# Designing a minibinder for an IrrE N-terminal-like domain-containing protein

The target is an IrrE N-terminal-like domain-containing protein from Allomuricauda sp.

Target sequence: MELKEIERKAEQILKDNDISSLPIDVLDLSIKMGVRVEAIDFENDDVSGIFILKNDKPYIGYNKDQGKNRVRFTIAHELGHYILHSENQQLFIDKSKKVMYRDANSSTGELLLEREANSFAASLLMPEFMIEKELINTPQNNSDKDTIEQLAEKFSVSTQALSFRLSNLGYDFGLF

Starting binder sequence: NALNMSYSEFARLFDDDGEEEEEEVEVVEVDSIDDIIEVSIEMAKPYYAWVKRMTGVSEEEFERLVAEMVRRQQ

A model of the two together, with the target as the first chain:
Amino acid sequence: MELKEIERKAEQILKDNDISSLPIDVLDLSIKMGVRVEAIDFENDDVSGIFILKNDKPYIGYNKDQGKNRVRFTIAHELGHYILHSENQQLFIDKSKKVMYRDANSSTGELLLEREANSFAASLLMPEFMIEKELINTPQNNSDKDTIEQLAEKFSVSTQALSFRLSNLGYDFGLF
Amino acid sequence: NALNMSYSEFARLFDDDGEEEEEEVEVVEVDSIDDIIEVSIEMAKPYYAWVKRMTGVSEEEFERLVAEMVRRQQ
């Protein structure tokens, strides 16, 4: 699926659910969409999130021992699997560690599906149309760093995530 | 850009500012995709209790879903 189509899907979901304010409450949005979402207390913390579809019912589990920003991303990412991928695959387990498999005759690559879910989560948490609105309301005498910090606070994301998003959208804040 | 990152790589962007952490990488020695499936099922076992409680899925079905997930990652 193309990036523009993923972004359009994320924005349409926000519109269909009457989400017009920041920060994006991905937990409430998921519940409105019929997804059952639960915090999981993992004794061993190798997993950040799980998505499973059973009998056409979607379930998201997230590791409760993650930071608040990470939890919001995890829920958005698993919602991306529901929206984009659940027709063809009913289970996703997203680990907090990168696992690499090594032998003479095998390799492990990154899946397009995970990359698509990342793009969906970024588009859902940091929608371009809301970024544009907030930039119009930003004082012109703010430094680029101050602007990034203020936006990151309003979107409830890290400054790293917001900076990455702005660069992907083609904004030049001189932060690379 | 975001499309070239794994889940774990992209997720770290959302962690608190000012912390620099090296990505944790686990290396697992395997001979085939069947070994990857077996390791993945073993790694997924701690999470089956939640899956069973939420969905009622049997352990055998859960293991089959994990195997399918791994095959699609290849």
């Amino acid at each position: 699926m193309e990036l523009k189509e993923i972004e359009r899907k994320a924005e349409q979901i926000l519109k269909d659910n009457d989400i017009s304010s920041l920060p994006i409450d991905v937990l409430d949005l998921s519940i409105k969409m019929g997804v059952r979402v639960e915090a999981i207390d993992f004794e061993n913390d190798d997993v950040s999130g799980i998505f499973i579809l059973k009998n056409d019912k979607p379930y998201i589990g997230y590791n409760k021992d993650q930071g608040k920003n990470r939890v919001r991303f995890t829920i958005a990412h698993e919602l991306g699997h529901y929206i984009l991928h659940s027709e063809n695959q009913q289970l996703f387990i997203d680990k907090s560690k990168k696992v690499m498999y090594r032998d003479a005759n095998s390799s492990t690559g990154e899946l397009l599906l995970e990359r698509e879910a990342n793009s969906f989560a970024a588009s859902l948490l940091m929608p371009e149309f809301m970024i544009e609105k907030e930039l119009i309301n930003t004082p012109q005498n703010n430094s680029d760093k101050d602007t990034i910090e203020q936006l990151a606070e309003k979107f409830s994301v890290s400054t790293q995530a917001l900076s990455f998003r702005l660069s992907n959208l083609g904004y030049d804040f001189g932060l690379f | 850009n975001a499309l070239n990152m794994s889940y774990s790589e992209f997720a770290r962007l959302f962690d608190d500012d000012g912390e620099e952490e090296e990505e944790e990488v686990e290396v697992v020695e395997v001979d085939s995709i069947d070994d990857i499936i077996e390791v993945s099922i073993e790694m997924a076992k701690p999470y089956y209790a939640w899956v069973k409680r939420m969905t009622g899925v049997s352990e055998e079905e859960f293991e089959r879903l994990v195997a399918e997930m791994v095959r699609r990652q290849q």

All structures and binding outcomes here are computer predictions, not measurements.

## Candidate 1

Q: Suppose Phe14Met, Ile36Phe and Gln73Tyr were introduced into the starting binder, our first baseline. What would happen to its predicted binding?

A: It would probably weaken, so the baseline stays. In helix 1, Met14 keeps much of phenylalanine's hydrophobic patch but loses target Leu125. In helix 2, Phe36 still meets target Tyr101, though binder Val28 and Ser40 lose touch with that ring. Tyr73, in helix 3, reaches target Glu110. Crowding around Tyr101 may contribute, but no change is tested alone.

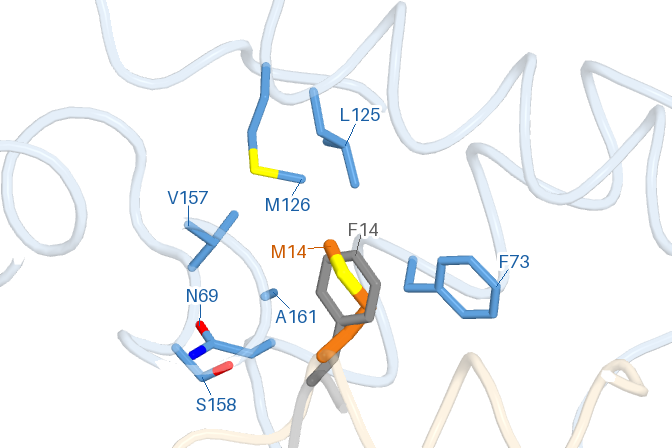
Phe14Met near target Phe73, Leu125 and Met126, with the old side chain gray, the new one orange and target residues blue. Here and below, any dashes link polar atoms that lie close in one sampled model; the text follows the consensus of the predictions, so the two can differ.

## Candidate 2

Q: Would Leu3Asn, Val28Ile and Met54Gln leave the binder binding any differently from the baseline?

A: Essentially no difference is predicted, and the baseline stands. In the opening loop, Asn3 gives up contact with target Leu3 and a backbone hydrogen bond to target Arg115. Ile28, in the binder's strand, adds contact with target Val99. Gln54, in helix 2, trades nonpolar contact with target Arg36 and Glu38 for a hydrogen bond to Glu38. Gains and losses may cancel.

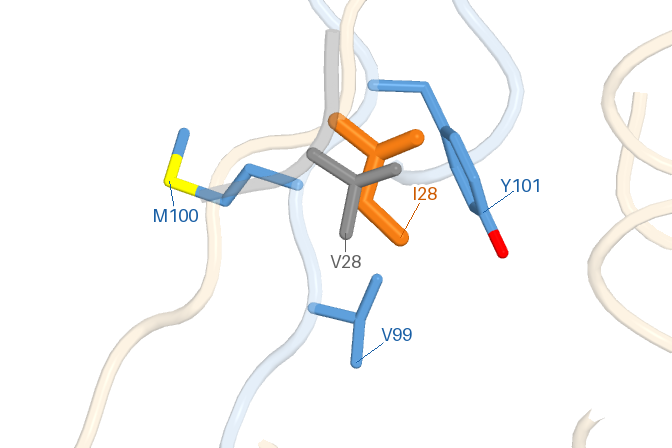
Val28Ile beside target Val99, Met100 and Tyr101.

## Candidate 3

Q: What do Glu29Asp, Asp31Tyr and Thr55Gln do to binding?

A: They weaken predicted binding and are dropped. Asp29, in the strand, keeps the salt bridge to target Arg102 but lies less snugly against it. Tyr31, in the following loop, removes a like-charge pairing with target Asp103. Gln55, in helix 2, keeps threonine's neighbors and adds a hydrogen bond to target Lys57's backbone. Binder Met54 slips off target Arg36 and Glu38, but the contacts offer no clear cause.

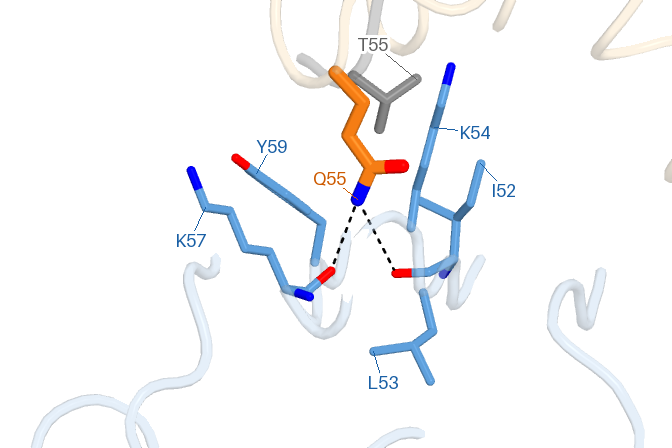
Thr55Gln among target Ile52, Lys54, Lys57 and Tyr59.

## Candidate 4

Q: Suppose the binder carried Phe14His and Glu29Asp. How would it fare?

A: Predicted binding would hardly move, leaving the baseline in place. His14 retains target Phe73 and Ala161 but loses Leu125, Met126 and Val157, while Asp29 preserves the salt bridge to target Arg102. Histidine sheds more of the patch than methionine did, so lost contact alone poorly explains candidate 1. A flat ring may be what counts.

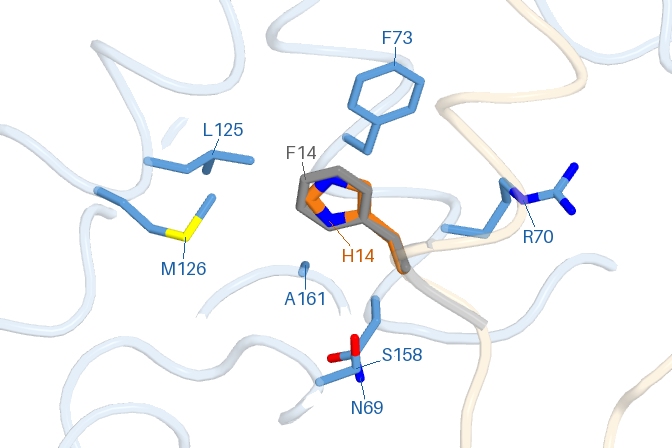
Phe14His near target Phe73, Leu125, Met126 and Ala161.

## Candidate 5

Q: Would Val30Tyr and Arg72His alter binding relative to the baseline?

A: Not appreciably, by prediction, and neither is kept. Just past the strand, Tyr30 reaches beyond valine's partner, target Tyr101, to hydrogen-bond with Asp103 and Ser106. In helix 3, His72 keeps the bond to target Asn88's backbone and adds one to Gln89. Such polar bonds may gain little because water can supply them too.

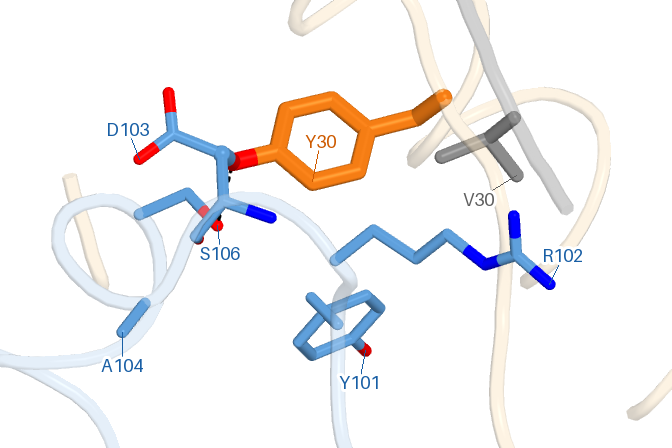
Val30Tyr beside target Tyr101, Asp103 and Ser106.

## Candidate 6

Q: What is the effect of Tyr47Phe with Arg72His?

A: Modelled binding holds steady, as does the baseline. In helix 2, Phe47 loses the hydrogen bond to target Asn44's backbone, but stays against target Phe42, Val47 and Ile50 and adds Ile93. His72 bonds to target Gln89 instead of Asn88. The ring at 47 seems to matter more than its hydroxyl in these oily surroundings.

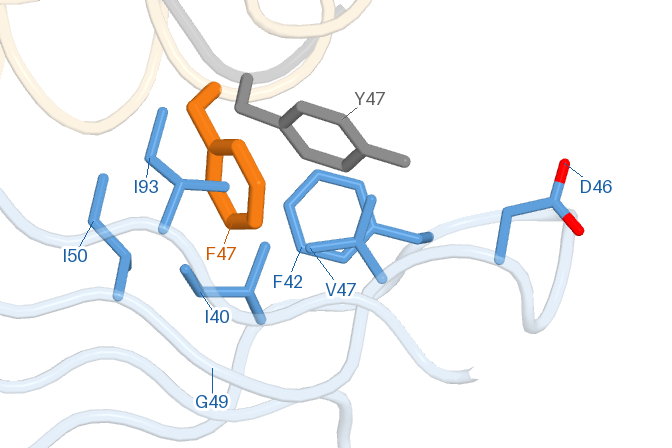
Tyr47Phe among target Phe42, Val47, Ile50 and Ile93.

## Candidate 7

Q: Suppose Leu13Met, Glu23Asn and Glu24Trp were introduced. What would happen?

A: Probably little change in binding, so none is adopted. Met13, in helix 1, stays against target Phe164 and exchanges Ala161 for Gln160. In the loop before the strand, Asn23 loses contact with target Lys98, and Trp24 forfeits the salt bridge to target Lys97. Backbone pairing between position 24 and Lys98 survives, which may explain the tolerance.

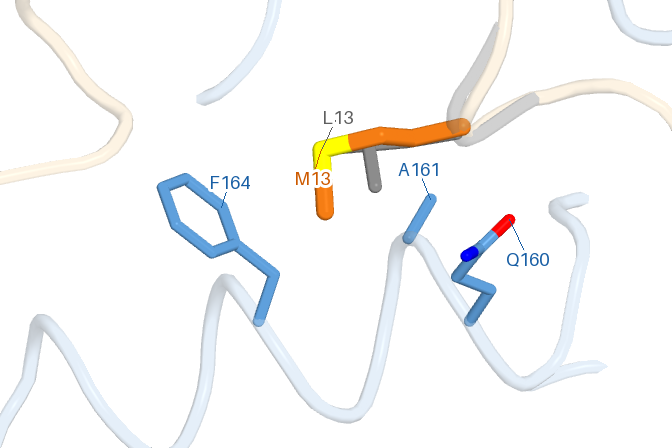
Leu13Met beside target Gln160, Ala161 and Phe164.

## Candidate 8

Q: Would Val28Ile and Glu29Asp make the binder behave differently from the baseline?

A: No, computed binding is much the same, and the baseline remains. Ile28 keeps valine's backbone pairing with target Met100 and Arg102 and its contact with Tyr101. Asp29 keeps the salt bridge to Arg102. Both changes preserve the chemistry of the strand, one branched and hydrophobic, the other acidic.

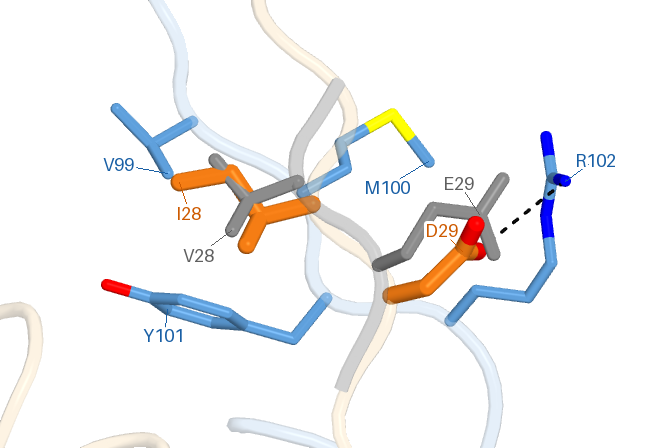
Val28Ile and Glu29Asp along target Val99, Met100, Tyr101 and Arg102.

## Candidate 9

Q: What do Leu3Tyr, Tyr7Phe and Glu23Val do to binding?

A: They strengthen predicted binding, and this candidate becomes the baseline. Tyr3 leaves target Leu3 to spread across Asn118, Ser119, Ala122, Phe164 and Asn168, and hydrogen-bonds to Arg165. In helix 1, Phe7 loses hydrogen bonds to target Ser48 and Thr74 but stays nestled by Phe73 and His77. Val23 shifts from target Lys98 to Lys97. Tyrosine's broad contact is a plausible benefit, though the three changes cannot be separated.

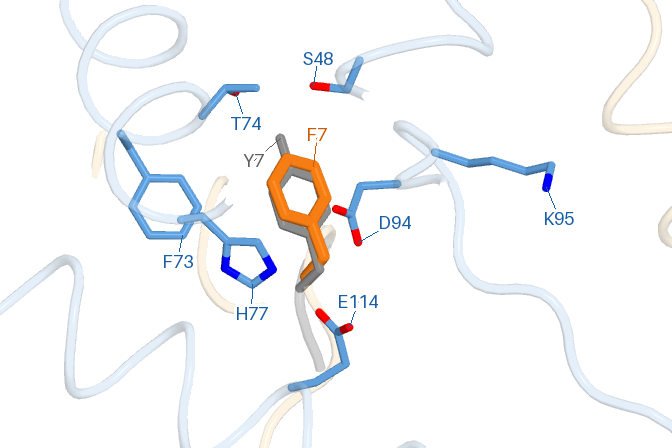
Tyr7Phe among target Ser48, Phe73, Thr74 and His77.

## Candidate 10

Q: Suppose this baseline received Met5Thr, Phe14Asn and Met54Tyr. What would follow?

A: Binding would likely weaken, so they are discarded. Thr5, in the opening loop, loses target Phe164. Asn14 retains target Asn69 and Phe73 but leaves Leu125, Met126, Val157 and Ala161. Tyr54 keeps target Glu38 while losing Arg36 and Tyr59. Each change surrenders nonpolar contact, and the cost may be shared.

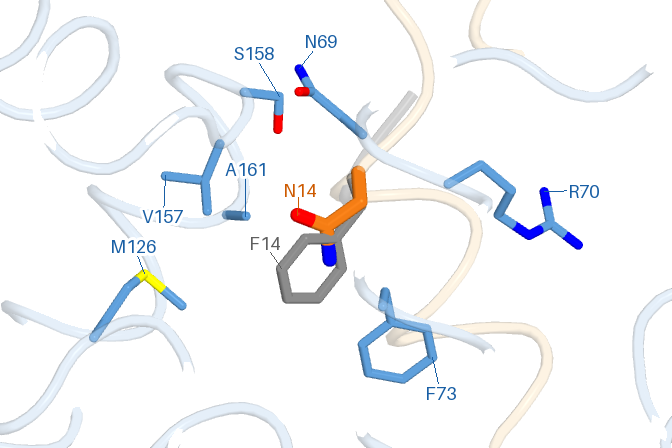
Phe14Asn near target Asn69, Phe73, Met126 and Ala161.

## Candidate 11

Q: Would Glu24Ile and Met54Ile shift binding from the baseline?

A: Essentially no shift is expected, and neither is retained. Ile24 removes a like-charge pairing with target Asp46 and preserves backbone bonding to Lys98. Ile54 covers target Arg36, Glu38 and Tyr59, as methionine does. Both sites appear to accept a branched hydrophobic side chain without profiting from it.

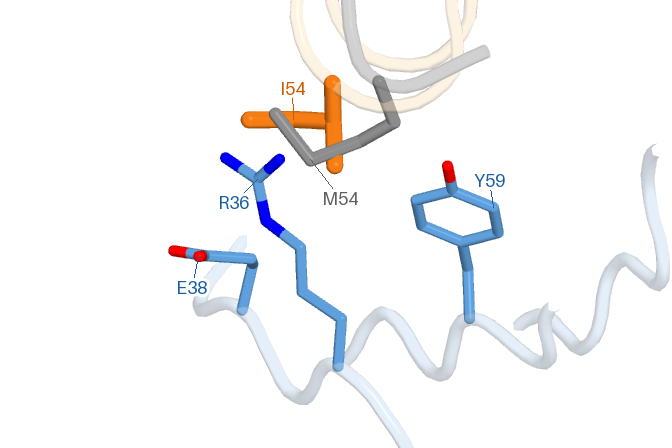
Met54Ile beside target Arg36, Glu38 and Tyr59.

## Candidate 12

Q: What do Tyr3Gln, Ala11Ile and Thr55Met do to binding?

A: They weaken predicted binding sharply, and the baseline is unchanged. Gln3 abandons tyrosine's whole patch, including the bond to target Arg165, and touches only target Leu3. Ile11, in helix 1, brings extra bulk against target Arg70 and Phe73 and loses a backbone bond to Arg70. Met55 loses target Tyr59. Losing the ring may hurt, but the starting design lacks it too, so the other changes could contribute substantially.

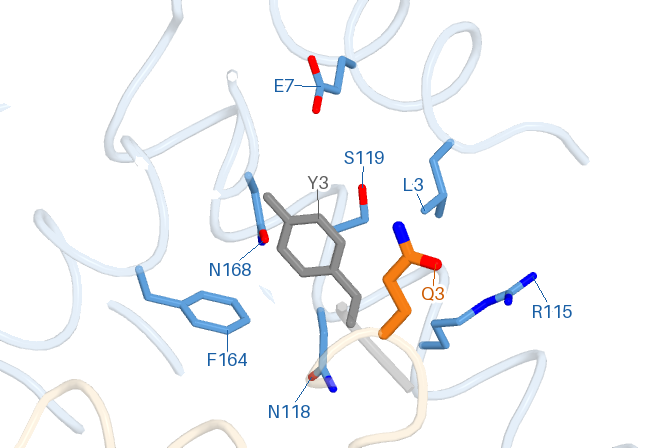
Tyr3Gln near target Leu3, Asn118, Ser119 and Phe164.

## Candidate 13

Q: Suppose Val28Ile and Ser40Glu were introduced. What would happen to binding?

A: It would likely improve, making this the new baseline. Ile28 keeps valine's contacts. In helix 2, Glu40 preserves serine's hydrogen bond to target Tyr101, lies against that ring and forms a salt bridge with target Lys95. A longer, acidic side chain plausibly suits this spot. Val28Ile appears in the unchanged outcomes of candidates 2 and 8, but Ser40Glu is never tested without it.

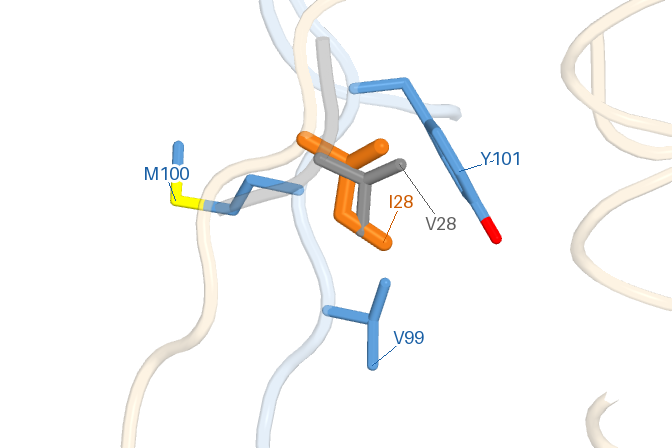
Val28Ile against target Val99, Met100 and Tyr101.

## Candidate 14

Q: Would Phe7Ser, Val23Gln and Glu40Tyr leave binding any different?

A: Yes, it is predicted to be weaker, so the baseline holds. Ser7 keeps target His77 but loses Ser48, Phe73, Thr74 and Asp94. Position 23 goes from grazing target Lys98 to having no lasting partner. Tyr40 bonds to target Glu110 but gives up the Lys95 salt bridge and the Tyr101 bond. The vacated pocket and the lost charge are both plausible causes.

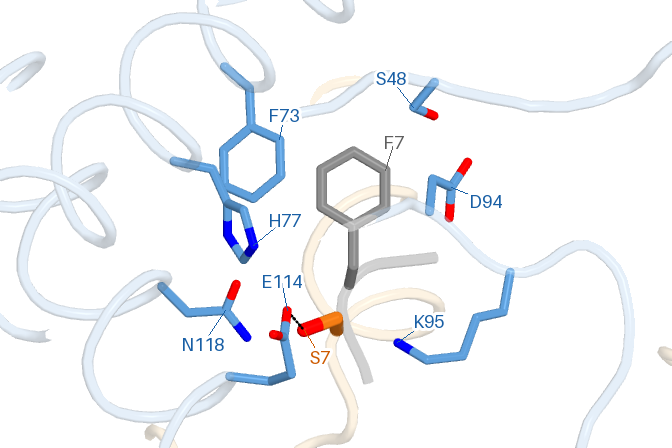
Phe7Ser among target Ser48, Phe73, His77 and Asp94.

## Candidate 15

Q: What do Leu65Tyr, Arg72Leu and Gln73Asn, all in helix 3, do to binding?

A: Nothing notable is predicted, and they are not kept. Tyr65 extends from target Leu91 to Ile52 and Gln90. Leu72 loses target Asn88 but still meets Gln89, while Asn73 loses a backbone bond to target Glu110. This helix may be tolerant, or the added contact may offset the lost bonds.

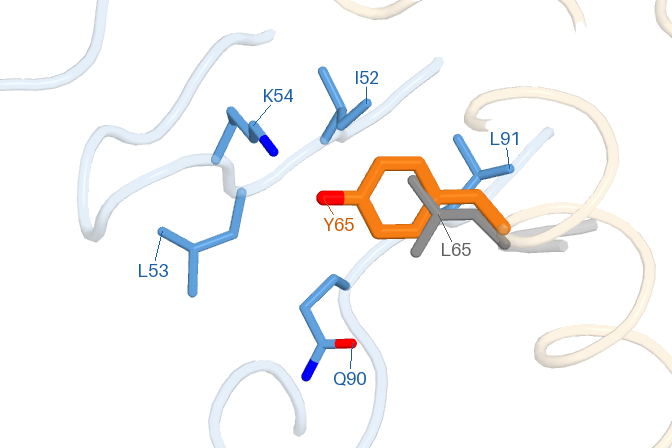
Leu65Tyr beside target Ile52, Gln90 and Leu91.

## The best design

Candidate 13 is the best predicted binder, with a confidently modelled interface. It differs from the start by Leu3Tyr, Tyr7Phe, Glu23Val, Val28Ile and Ser40Glu.

Final sequence: NAYNMSFSEFARLFDDDGEEEEVEVEVIEVDSIDDIIEVEIEMAKPYYAWVKRMTGVSEEEFERLVAEMVRRQQ

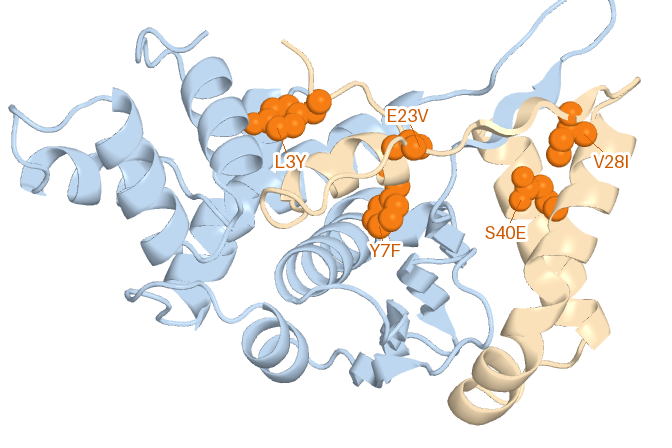
The final complex, with the target pale blue, the binder pale orange and side chains that differ from the start as orange spheres.

## What this target wants

The predictions favor aromatic binder residues against the target's helices: tyrosine at 3 near Phe164 and Arg165, and phenylalanine at 7, 10 and 14 around Phe73. Histidine is tolerated at 14, and position 10 is untested.

They also favor a binder strand paired with target Lys98 to Arg102, with valine or isoleucine at 28 and an acid at 29. Glutamate at binder position 40 links target Lys95 and Tyr101. Farther along, an aromatic ring at 47 and the unvaried Trp50 cover the hydrophobic surface around target Ile50. Binder positions 23, 24 and 72 accept varied side chains.

Changes to treat warily include glutamine at 3, serine at 7, isoleucine at 11, methionine or asparagine at 14, tyrosine at 40, and longer replacements for Thr55. Each appears only in candidates predicted to bind more weakly, though always alongside other changes.